# Nanobody mutations against ribosomal protein uL18

The site on bacterial large ribosomal subunit protein uL18 poses a problem of mixed chemistry. It is largely helical, with acidic and basic side chains set among nonpolar ones, so a binder has to cover greasy surface while accommodating charges of both signs. The binder here is a 113-residue nanobody (VHH). All structures and binding effects are predictions from modelled interfaces, and none is measured.

Target sequence: MEASKKRLLTKGRKKKSIRKRISGTGERPRVSVTRSLKHISVQAIDDVSGSTVLGASTTQKELAELVGGKGGNKDAATKVGKAFGEKLVATGVKTIIFDRNGLMYHGRVKSLADGLREAGLDF

Starting nanobody: QVQLQESGGGLVQPGGSLRLSCAASGTTLRNNIVGWYRQAPGKERELVASIIGRSRTNYAESVEGRFTISRDNVKNTLYLQMNSLKPEDTAMYYCRDFNSDSWGQGTQVTVSS

The two are predicted to dock like this:
Amino acid sequence: MEASKKRLLTKGRKKKSIRKRISGTGERPRVSVTRSLKHISVQAIDDVSGSTVLGASTTQKELAELVGGKGGNKDAATKVGKAFGEKLVATGVKTIIFDRNGLMYHGRVKSLADGLREAGLDF
Amino acid sequence: QVQLQESGGGLVQPGGSLRLSCAASGTTLRNNIVGWYRQAPGKERELVASIIGRSRTNYAESVEGRFTISRDNVKNTLYLQMNSLKPEDTAMYYCRDFNSDSWGQGTQVTVSS
């Protein structure tokens, strides 16, 4: 099997696996993460209804104050994750599907997930 | 700034009732996510009940059917009606506004024979 065919097969399996795991509902929403150098954003999505359940970003005034205006570090990601997760729990959500949008599970992405778990979400 | 003031706690016998109040200033509770937490000695603070937006409510399983959360938008006050109280409901009860991430000082509820 040539290297190019092996790479294509591996990519297809990753894409297929991600799609299989990222279909959220109102009871178990998909929590999707995006980030830039200075900011991190998160939203909970009900893919059945096509609606956003909740959203949060360090560009929003309340979260910018929570993180001291610095959304580009691990501490900020943990704080955002915990605050967002506590809101989700308050709405009755207990479990989520964490969607890292192809980002590596480390750094700020991992720290945000840690905050979601601190808030009491199972995933 | 934002202030939340709980009241209505006290000592009550098992099977009794209490109504907790949380008066808010510096924020409008209408349309916010707001709720009640409790913390028993030696335990983590736990969410008891919440109102999400205009009217949706959520309850912990341990209190469902016994506790009722409500909000008076004119008085800007959150309530927790607690009926059929049990000794395990003994805790410090805290009001929280999730939109401002503000907490009250707490009010003690003690259920004892």

Numbering runs sequentially along each chain, without an antibody numbering scheme. In the starting model, the binder's framework Leu47 rests on target Val89 and Ala90, and Ile33 of CDR1 lies against target Lys87. CDR2 contributes Ser50, Ile52 and Arg56 around target Ala90 and Thr91, while CDR3 brings Arg96 and Phe98 to target Glu86 and its neighbours.

Every mutation is in the binder. Each candidate is built on, and compared with, the current lead, initially the starting nanobody.

## p.Ser50Tyr

In silico, p.Ser50Tyr should greatly lower affinity for the target. Ser50 in CDR2 sits against target Ala90 and hydrogen-bonds to its backbone. The tyrosine candidate has no reliable pose, so its contacts are unknown. A large ring probably cannot reproduce the close polar fit of serine. Ser50 stays.

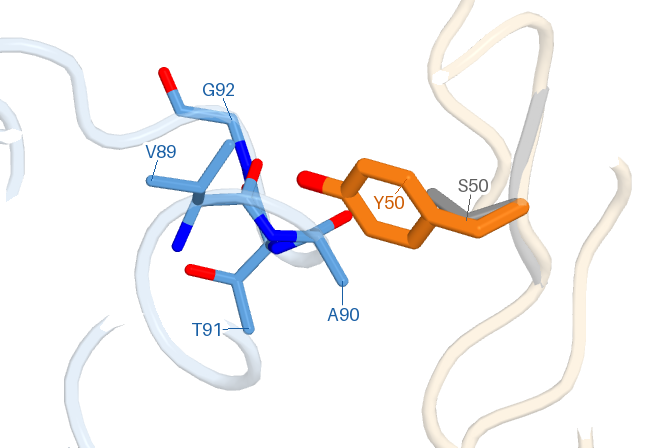
Close-up of p.Ser50Tyr overlaid on the earlier pose, with the old side chain gray, the new one orange, and target Val89, Ala90, Thr91 and Gly92 blue. Dashes in these pictures mark polar contacts in a single prediction; the description keeps to bonds found in a majority of the models.

## p.Phe98Met

Predicted affinity after p.Phe98Met stands below that of the current lead. The ring of Phe98 in CDR3 covers target Glu86, Lys87 and Ala90, whereas the methionine candidate cannot be placed with confidence. Methionine is also nonpolar, but its flexible chain may be a poorer cover for this helical surface. Phe98 is retained.

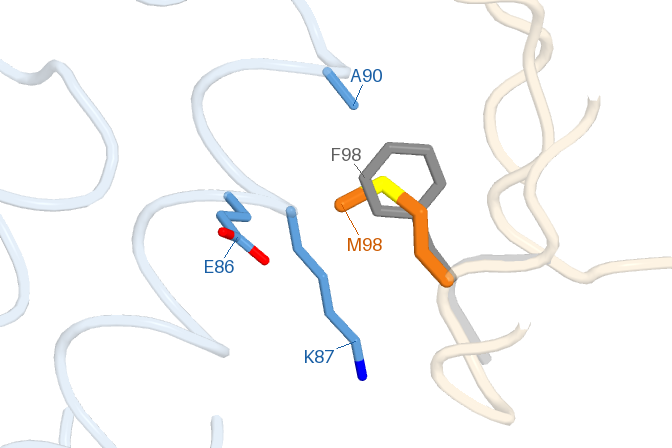
Close-up of p.Phe98Met with target Glu86, Lys87 and Ala90.

## p.Asn58His

Under p.Asn58His, predicted binding is essentially unaffected. Asn58 in CDR2 only grazes target Val89, Ala90 and Gly92, while histidine settles against Thr91 and Gly92. Binder Asp101 also ends up near the like-charged target Glu86, which may offset the added packing. The mutation is not carried forward.

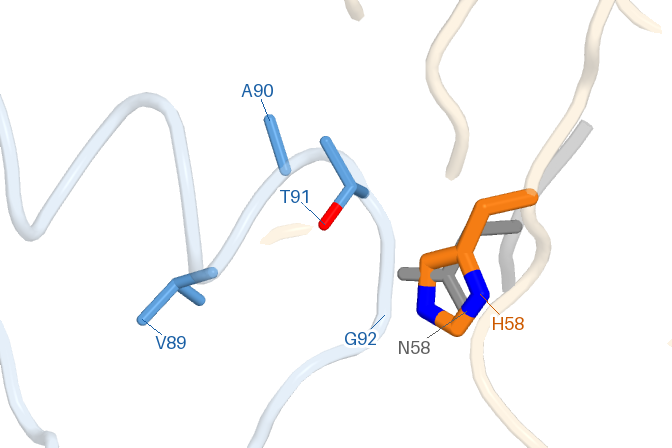
Close-up of p.Asn58His with target Val89, Ala90, Thr91 and Gly92.

## p.Arg56Tyr

The p.Arg56Tyr candidate is predicted to bind far worse than the current lead. Arg56 in CDR2 hydrogen-bonds to the backbone of target Thr91, and with tyrosine no dependable complex emerges. Arginine's long reach and hydrogen-bond donors plausibly suit the exposed backbone where a helix ends. Arg56 stays.

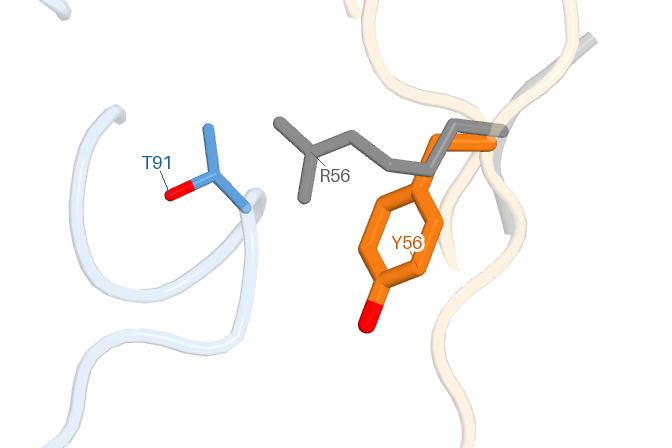
Close-up of p.Arg56Tyr overlaid on the earlier pose, with target Thr91.

## p.Ser100Arg

Modelling suggests that, upon p.Ser100Arg, the binder gains affinity. Ser100 in CDR3 has no persistent contact, while arginine just reaches target Glu62. Binder Asn58 also comes to rest on target Thr91. The arginine contact is light, but attraction to the glutamate may contribute. This candidate becomes the current lead.

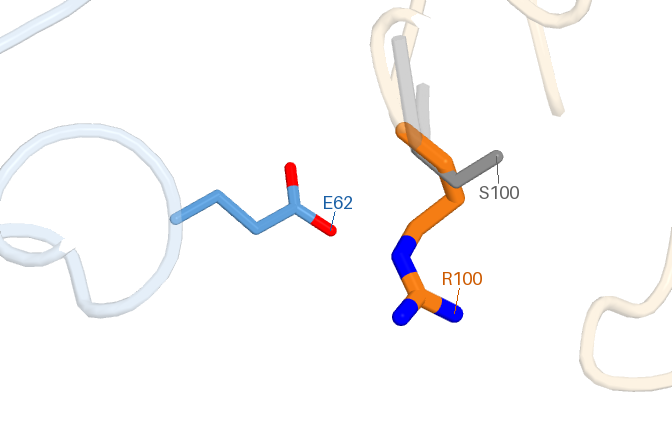
Close-up of p.Ser100Arg with target Glu62.

## p.Asn32His

With p.Asn32His, the modelled complex seems about as tightly bound as before. Neither asparagine nor histidine at this CDR1 position keeps in contact with the target, which probably explains the indifference. The current lead is unchanged.

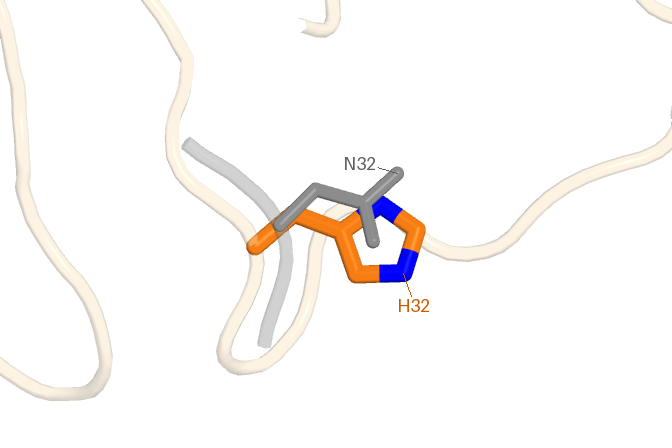
Close-up of p.Asn32His, with no target residue near enough to be drawn.

## p.Arg96Lys

In silico, p.Arg96Lys should not appreciably alter affinity. Arg96 in CDR3 forms a salt bridge with target Glu86, and lysine does the same. A positive charge on a long side chain appears sufficient, whichever group carries it. The current lead keeps arginine.

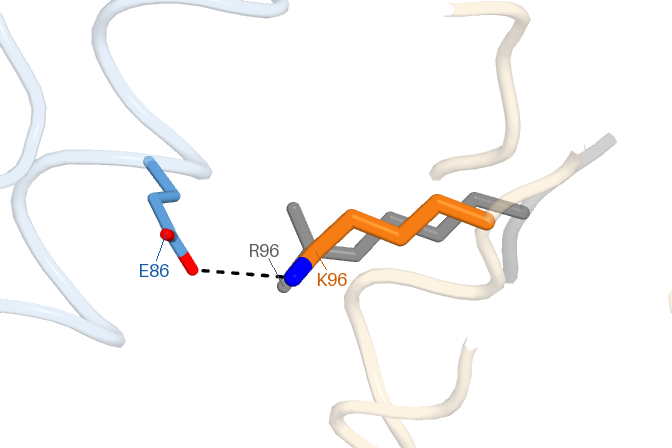
Close-up of p.Arg96Lys with target Glu86.

## p.Arg96His

Computed affinity after p.Arg96His stands far below that of the current lead. The salt bridge to target Glu86 gives way to a model with no trustworthy pose. Histidine is shorter than arginine or lysine and mostly uncharged at neutral pH, so it likely lacks both the reach and the charge. It is not adopted.

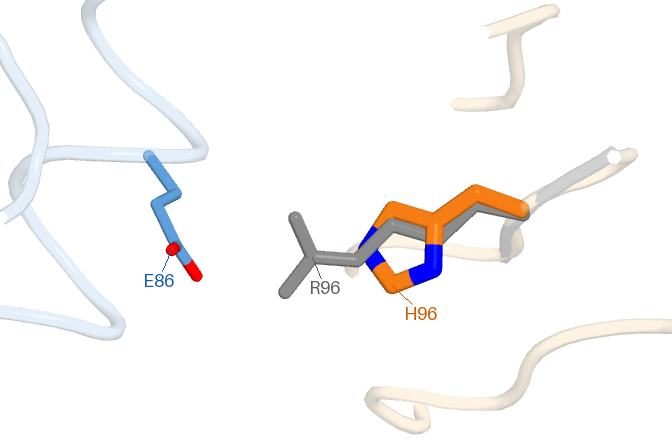
Close-up of p.Arg96His overlaid on the earlier pose, with target Glu86.

## p.Ile52Leu, p.Arg96Gly and p.Phe98Leu

Under p.Ile52Leu, p.Arg96Gly and p.Phe98Leu together, predicted binding is much worse. In the current lead, Ile52 of CDR2 lies on target Ala90 and Thr91, Arg96 pairs with Glu86, and Phe98 covers Glu86, Lys87 and Ala90. The candidate has no credible placement. Glycine cannot form the salt bridge and leucine lacks a ring, but the loss cannot be assigned to any one mutation. All three are dropped.

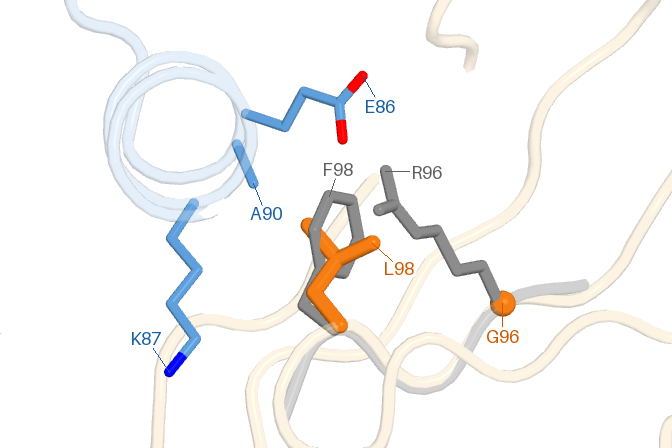
Close-up of p.Phe98Leu and p.Arg96Gly overlaid on the earlier pose, with target Glu86, Lys87 and Ala90.

## p.Ser50Phe, p.Phe98Met and p.Asn99Asp

The candidate combining p.Ser50Phe, p.Phe98Met and p.Asn99Asp is predicted to bind worse than the current lead. Phe50 still contacts target Ala90 but loses serine's backbone hydrogen bond, and Met98 touches the same residues as Phe98. In CDR3, Asn99 only brushes target Glu62 and Lys87, whereas Asp99 forms a salt bridge with Lys87. Binder Asn58 gains a hydrogen bond to the Ala90 backbone.

The new polar contacts apparently fail to compensate for the changes at 50 and 98, although the individual effects are not separated. None is kept.

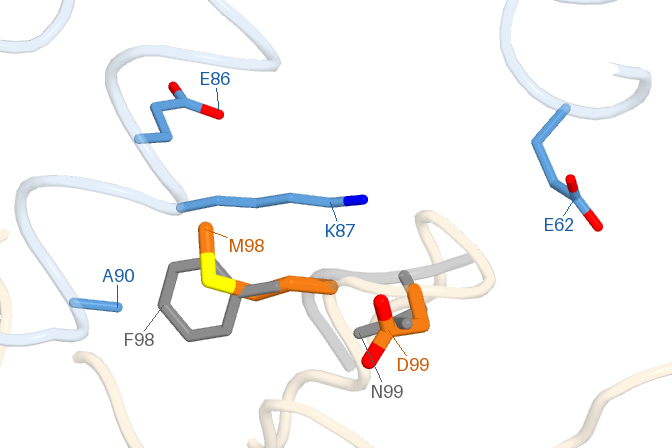
Close-up of p.Phe98Met and p.Asn99Asp with target Glu62, Glu86, Lys87 and Ala90.

## p.Ser50His

Modelling suggests that, upon p.Ser50His, the binder loses much of its affinity. Serine's fit against target Ala90 is replaced by an uncertain pose. Histidine can donate a hydrogen bond, but its ring probably cannot offer one with the geometry of serine's short hydroxyl. Ser50 remains.

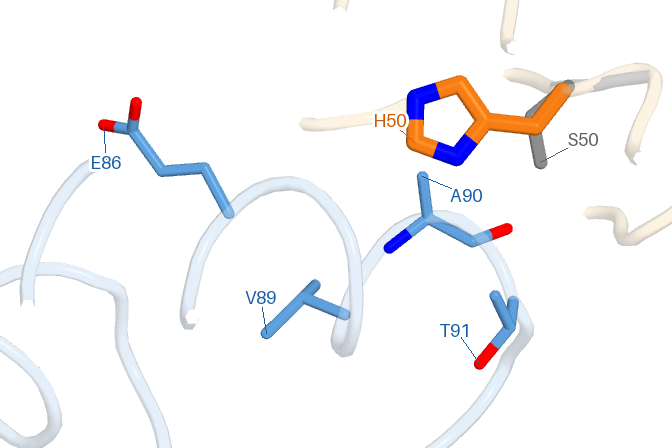
Close-up of p.Ser50His overlaid on the earlier pose, with target Glu86, Val89, Ala90 and Thr91.

## p.Asp101Leu

With p.Asp101Leu, the modelled complex seems far more tightly bound. Asp101 in CDR3 holds a negative charge near target Glu86. Leucine removes that charge and nestles against target Glu62. Relief of repulsion and added nonpolar contact likely both help, even though binder Arg100 now lies near the like-charged target Lys61 and binder Asn58 leaves Thr91. This candidate, carrying Arg100 and Leu101, becomes the current lead.

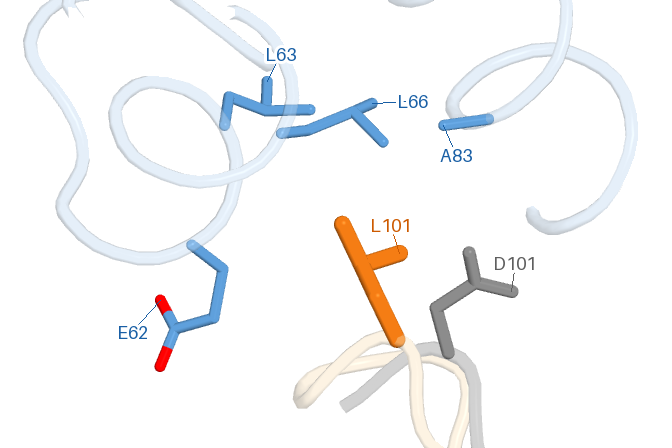
Close-up of p.Asp101Leu with target Glu62, Leu63, Leu66 and Ala83.

## p.Asn32His, p.Ile52Thr and p.Arg96Lys

In silico, p.Asn32His, p.Ile52Thr and p.Arg96Lys together should raise affinity. Position 32 still has no lasting contact, and Lys96 preserves the salt bridge to target Glu86. Where Ile52 touches target Ala90 and Thr91, the smaller Thr52 touches only Thr91. Binder Ile33 now reaches Ala90, and binder Asn58 hydrogen-bonds to the Ala90 backbone.

Threonine may leave these neighbours room to approach. The other two mutations are neutral singly on an earlier lead, but p.Ile52Thr is not tested alone, so the gain belongs to the set. All three enter the current lead.

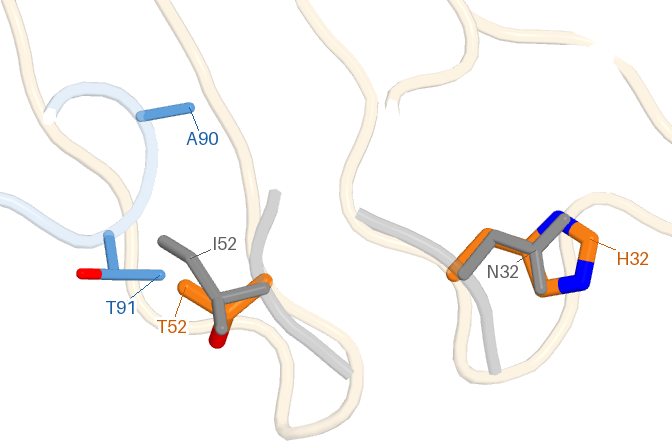
Close-up of p.Ile52Thr and p.Asn32His with target Ala90 and Thr91.

## p.Leu101Asp

Predicted affinity after p.Leu101Asp stands far below that of the current lead. The reversion gives up leucine's contact with target Glu62 and returns a negative charge to the vicinity of Glu86. Binder Leu47 also loses touch with target Ala90. Leucine thus outperforms aspartate in two backgrounds, supporting the inference that an acid is repelled here. Leu101 stays.

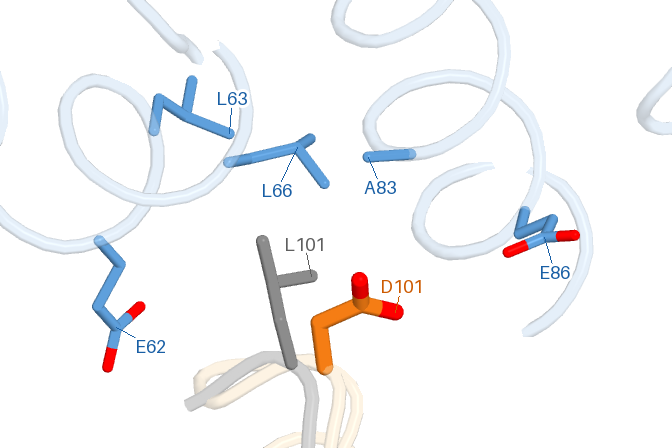
Close-up of p.Leu101Asp with target Glu62, Leu63, Leu66, Ala83 and Glu86.

## p.Phe98Trp

Under p.Phe98Trp, predicted binding is worse. Tryptophan covers target Glu86, Lys87 and Ala90 as phenylalanine does, and adds a hydrogen bond to the Glu86 backbone. However, binder Leu47 loses its contact with Ala90, and binder Asn58 loses its hydrogen bond there. The larger ring may shift the nanobody enough to cost more than it adds. Phe98 is retained.

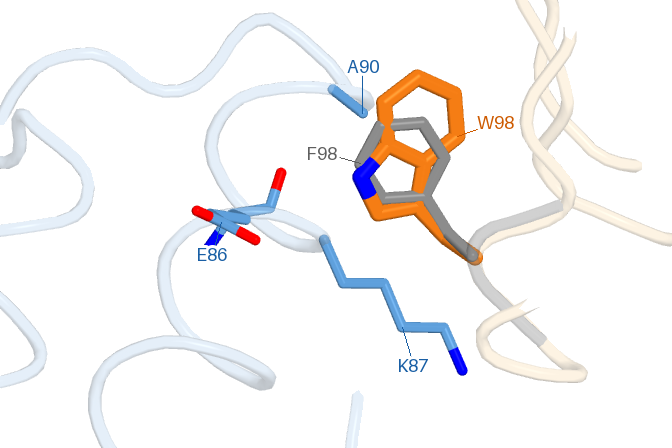
Close-up of p.Phe98Trp with target Glu86, Lys87 and Ala90.

## p.Ile33Tyr, p.Asn58Gln and p.Phe98His

The candidate with p.Ile33Tyr, p.Asn58Gln and p.Phe98His is predicted to bind far worse than the current lead. Beforehand, Ile33 lies across target Lys87, Ala90 and Thr91, Asn58 bonds to the Ala90 backbone and touches Gly92, and Phe98 covers Glu86, Lys87 and Ala90. Afterwards, no pose is convincing. Extra bulk at 33, length at 58 or polarity at 98 could each disturb the fit, and their effects cannot be separated. None is carried forward.

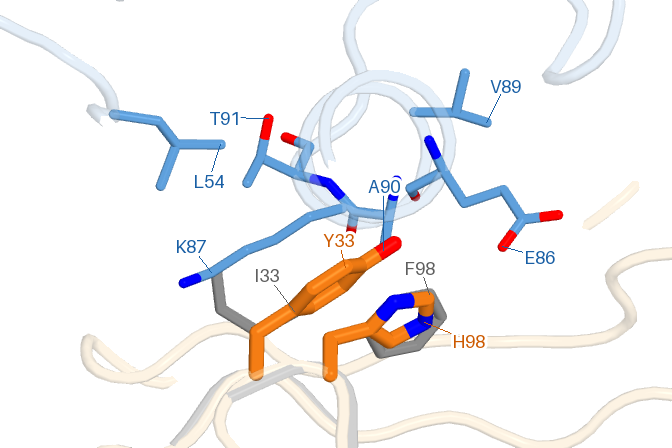
Close-up of p.Ile33Tyr and p.Phe98His overlaid on the earlier pose, with target Leu54, Glu86, Lys87, Val89, Ala90 and Thr91.

## p.Ser50Asp

Modelling suggests that, upon p.Ser50Asp, the binder loses a great deal of affinity. Serine hydrogen-bonds to the backbone of target Ala90, while the aspartate candidate has no settled pose. Aspartate is fairly small, but it is charged and normally cannot donate a hydrogen bond. Together with the ring substitutions, this points to a need for a compact, neutral donor. Ser50 stays.

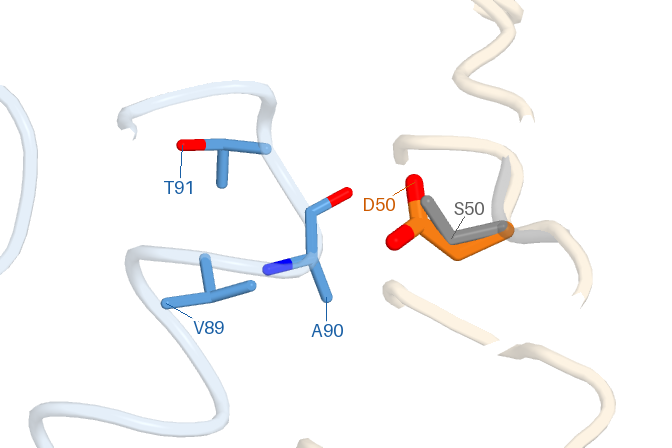
Close-up of p.Ser50Asp overlaid on the earlier pose, with target Val89, Ala90 and Thr91.

## The resulting design

The best design overall carries p.Asn32His, p.Ile52Thr, p.Arg96Lys, p.Ser100Arg and p.Asp101Leu. It is predicted to bind far better than the starting nanobody, and its interface is modelled with confidence. Binder Arg100 now forms a salt bridge with target Glu62, although it remains close to target Lys61.

Final sequence: QVQLQESGGGLVQPGGSLRLSCAASGTTLRNHIVGWYRQAPGKERELVASITGRSRTNYAESVEGRFTISRDNVKNTLYLQMNSLKPEDTAMYYCKDFNRLSWGQGTQVTVSS

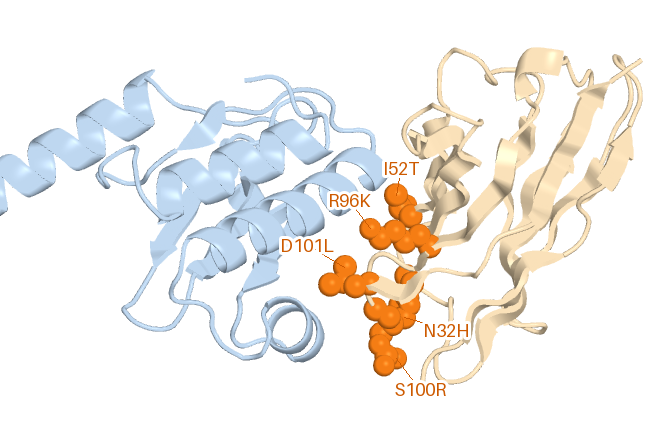
The whole final complex, with the target pale blue, the binder pale orange, and side chains that differ from the start as orange spheres.

## What the target wants from a binder

The predictions favor a close fit around target Ala90 and Thr91. Binder Ser50, Arg56 and Asn58 supply hydrogen bonds to the target backbone, while Ile33, Leu47, Thr52 and Phe98 provide packing. Position 50 does best with small, neutral serine, and position 56 prefers arginine to tyrosine. At 98, phenylalanine outperforms both flexible methionine and larger tryptophan.

Facing target Glu86 and Glu62, the predictions favor long positive side chains: lysine or arginine at binder position 96, and arginine at 100. Beside them, position 101 does best with nonpolar leucine. Position 32 accepts either asparagine or histidine, and histidine is tolerated at 58 in the starting background.

The models argue against an acid at 101, a ring or an acid at 50, and a short, uncharged residue at 96. An added hydrogen bond or salt bridge does not guarantee better predicted binding when contacts around target Ala90 are lost in the exchange.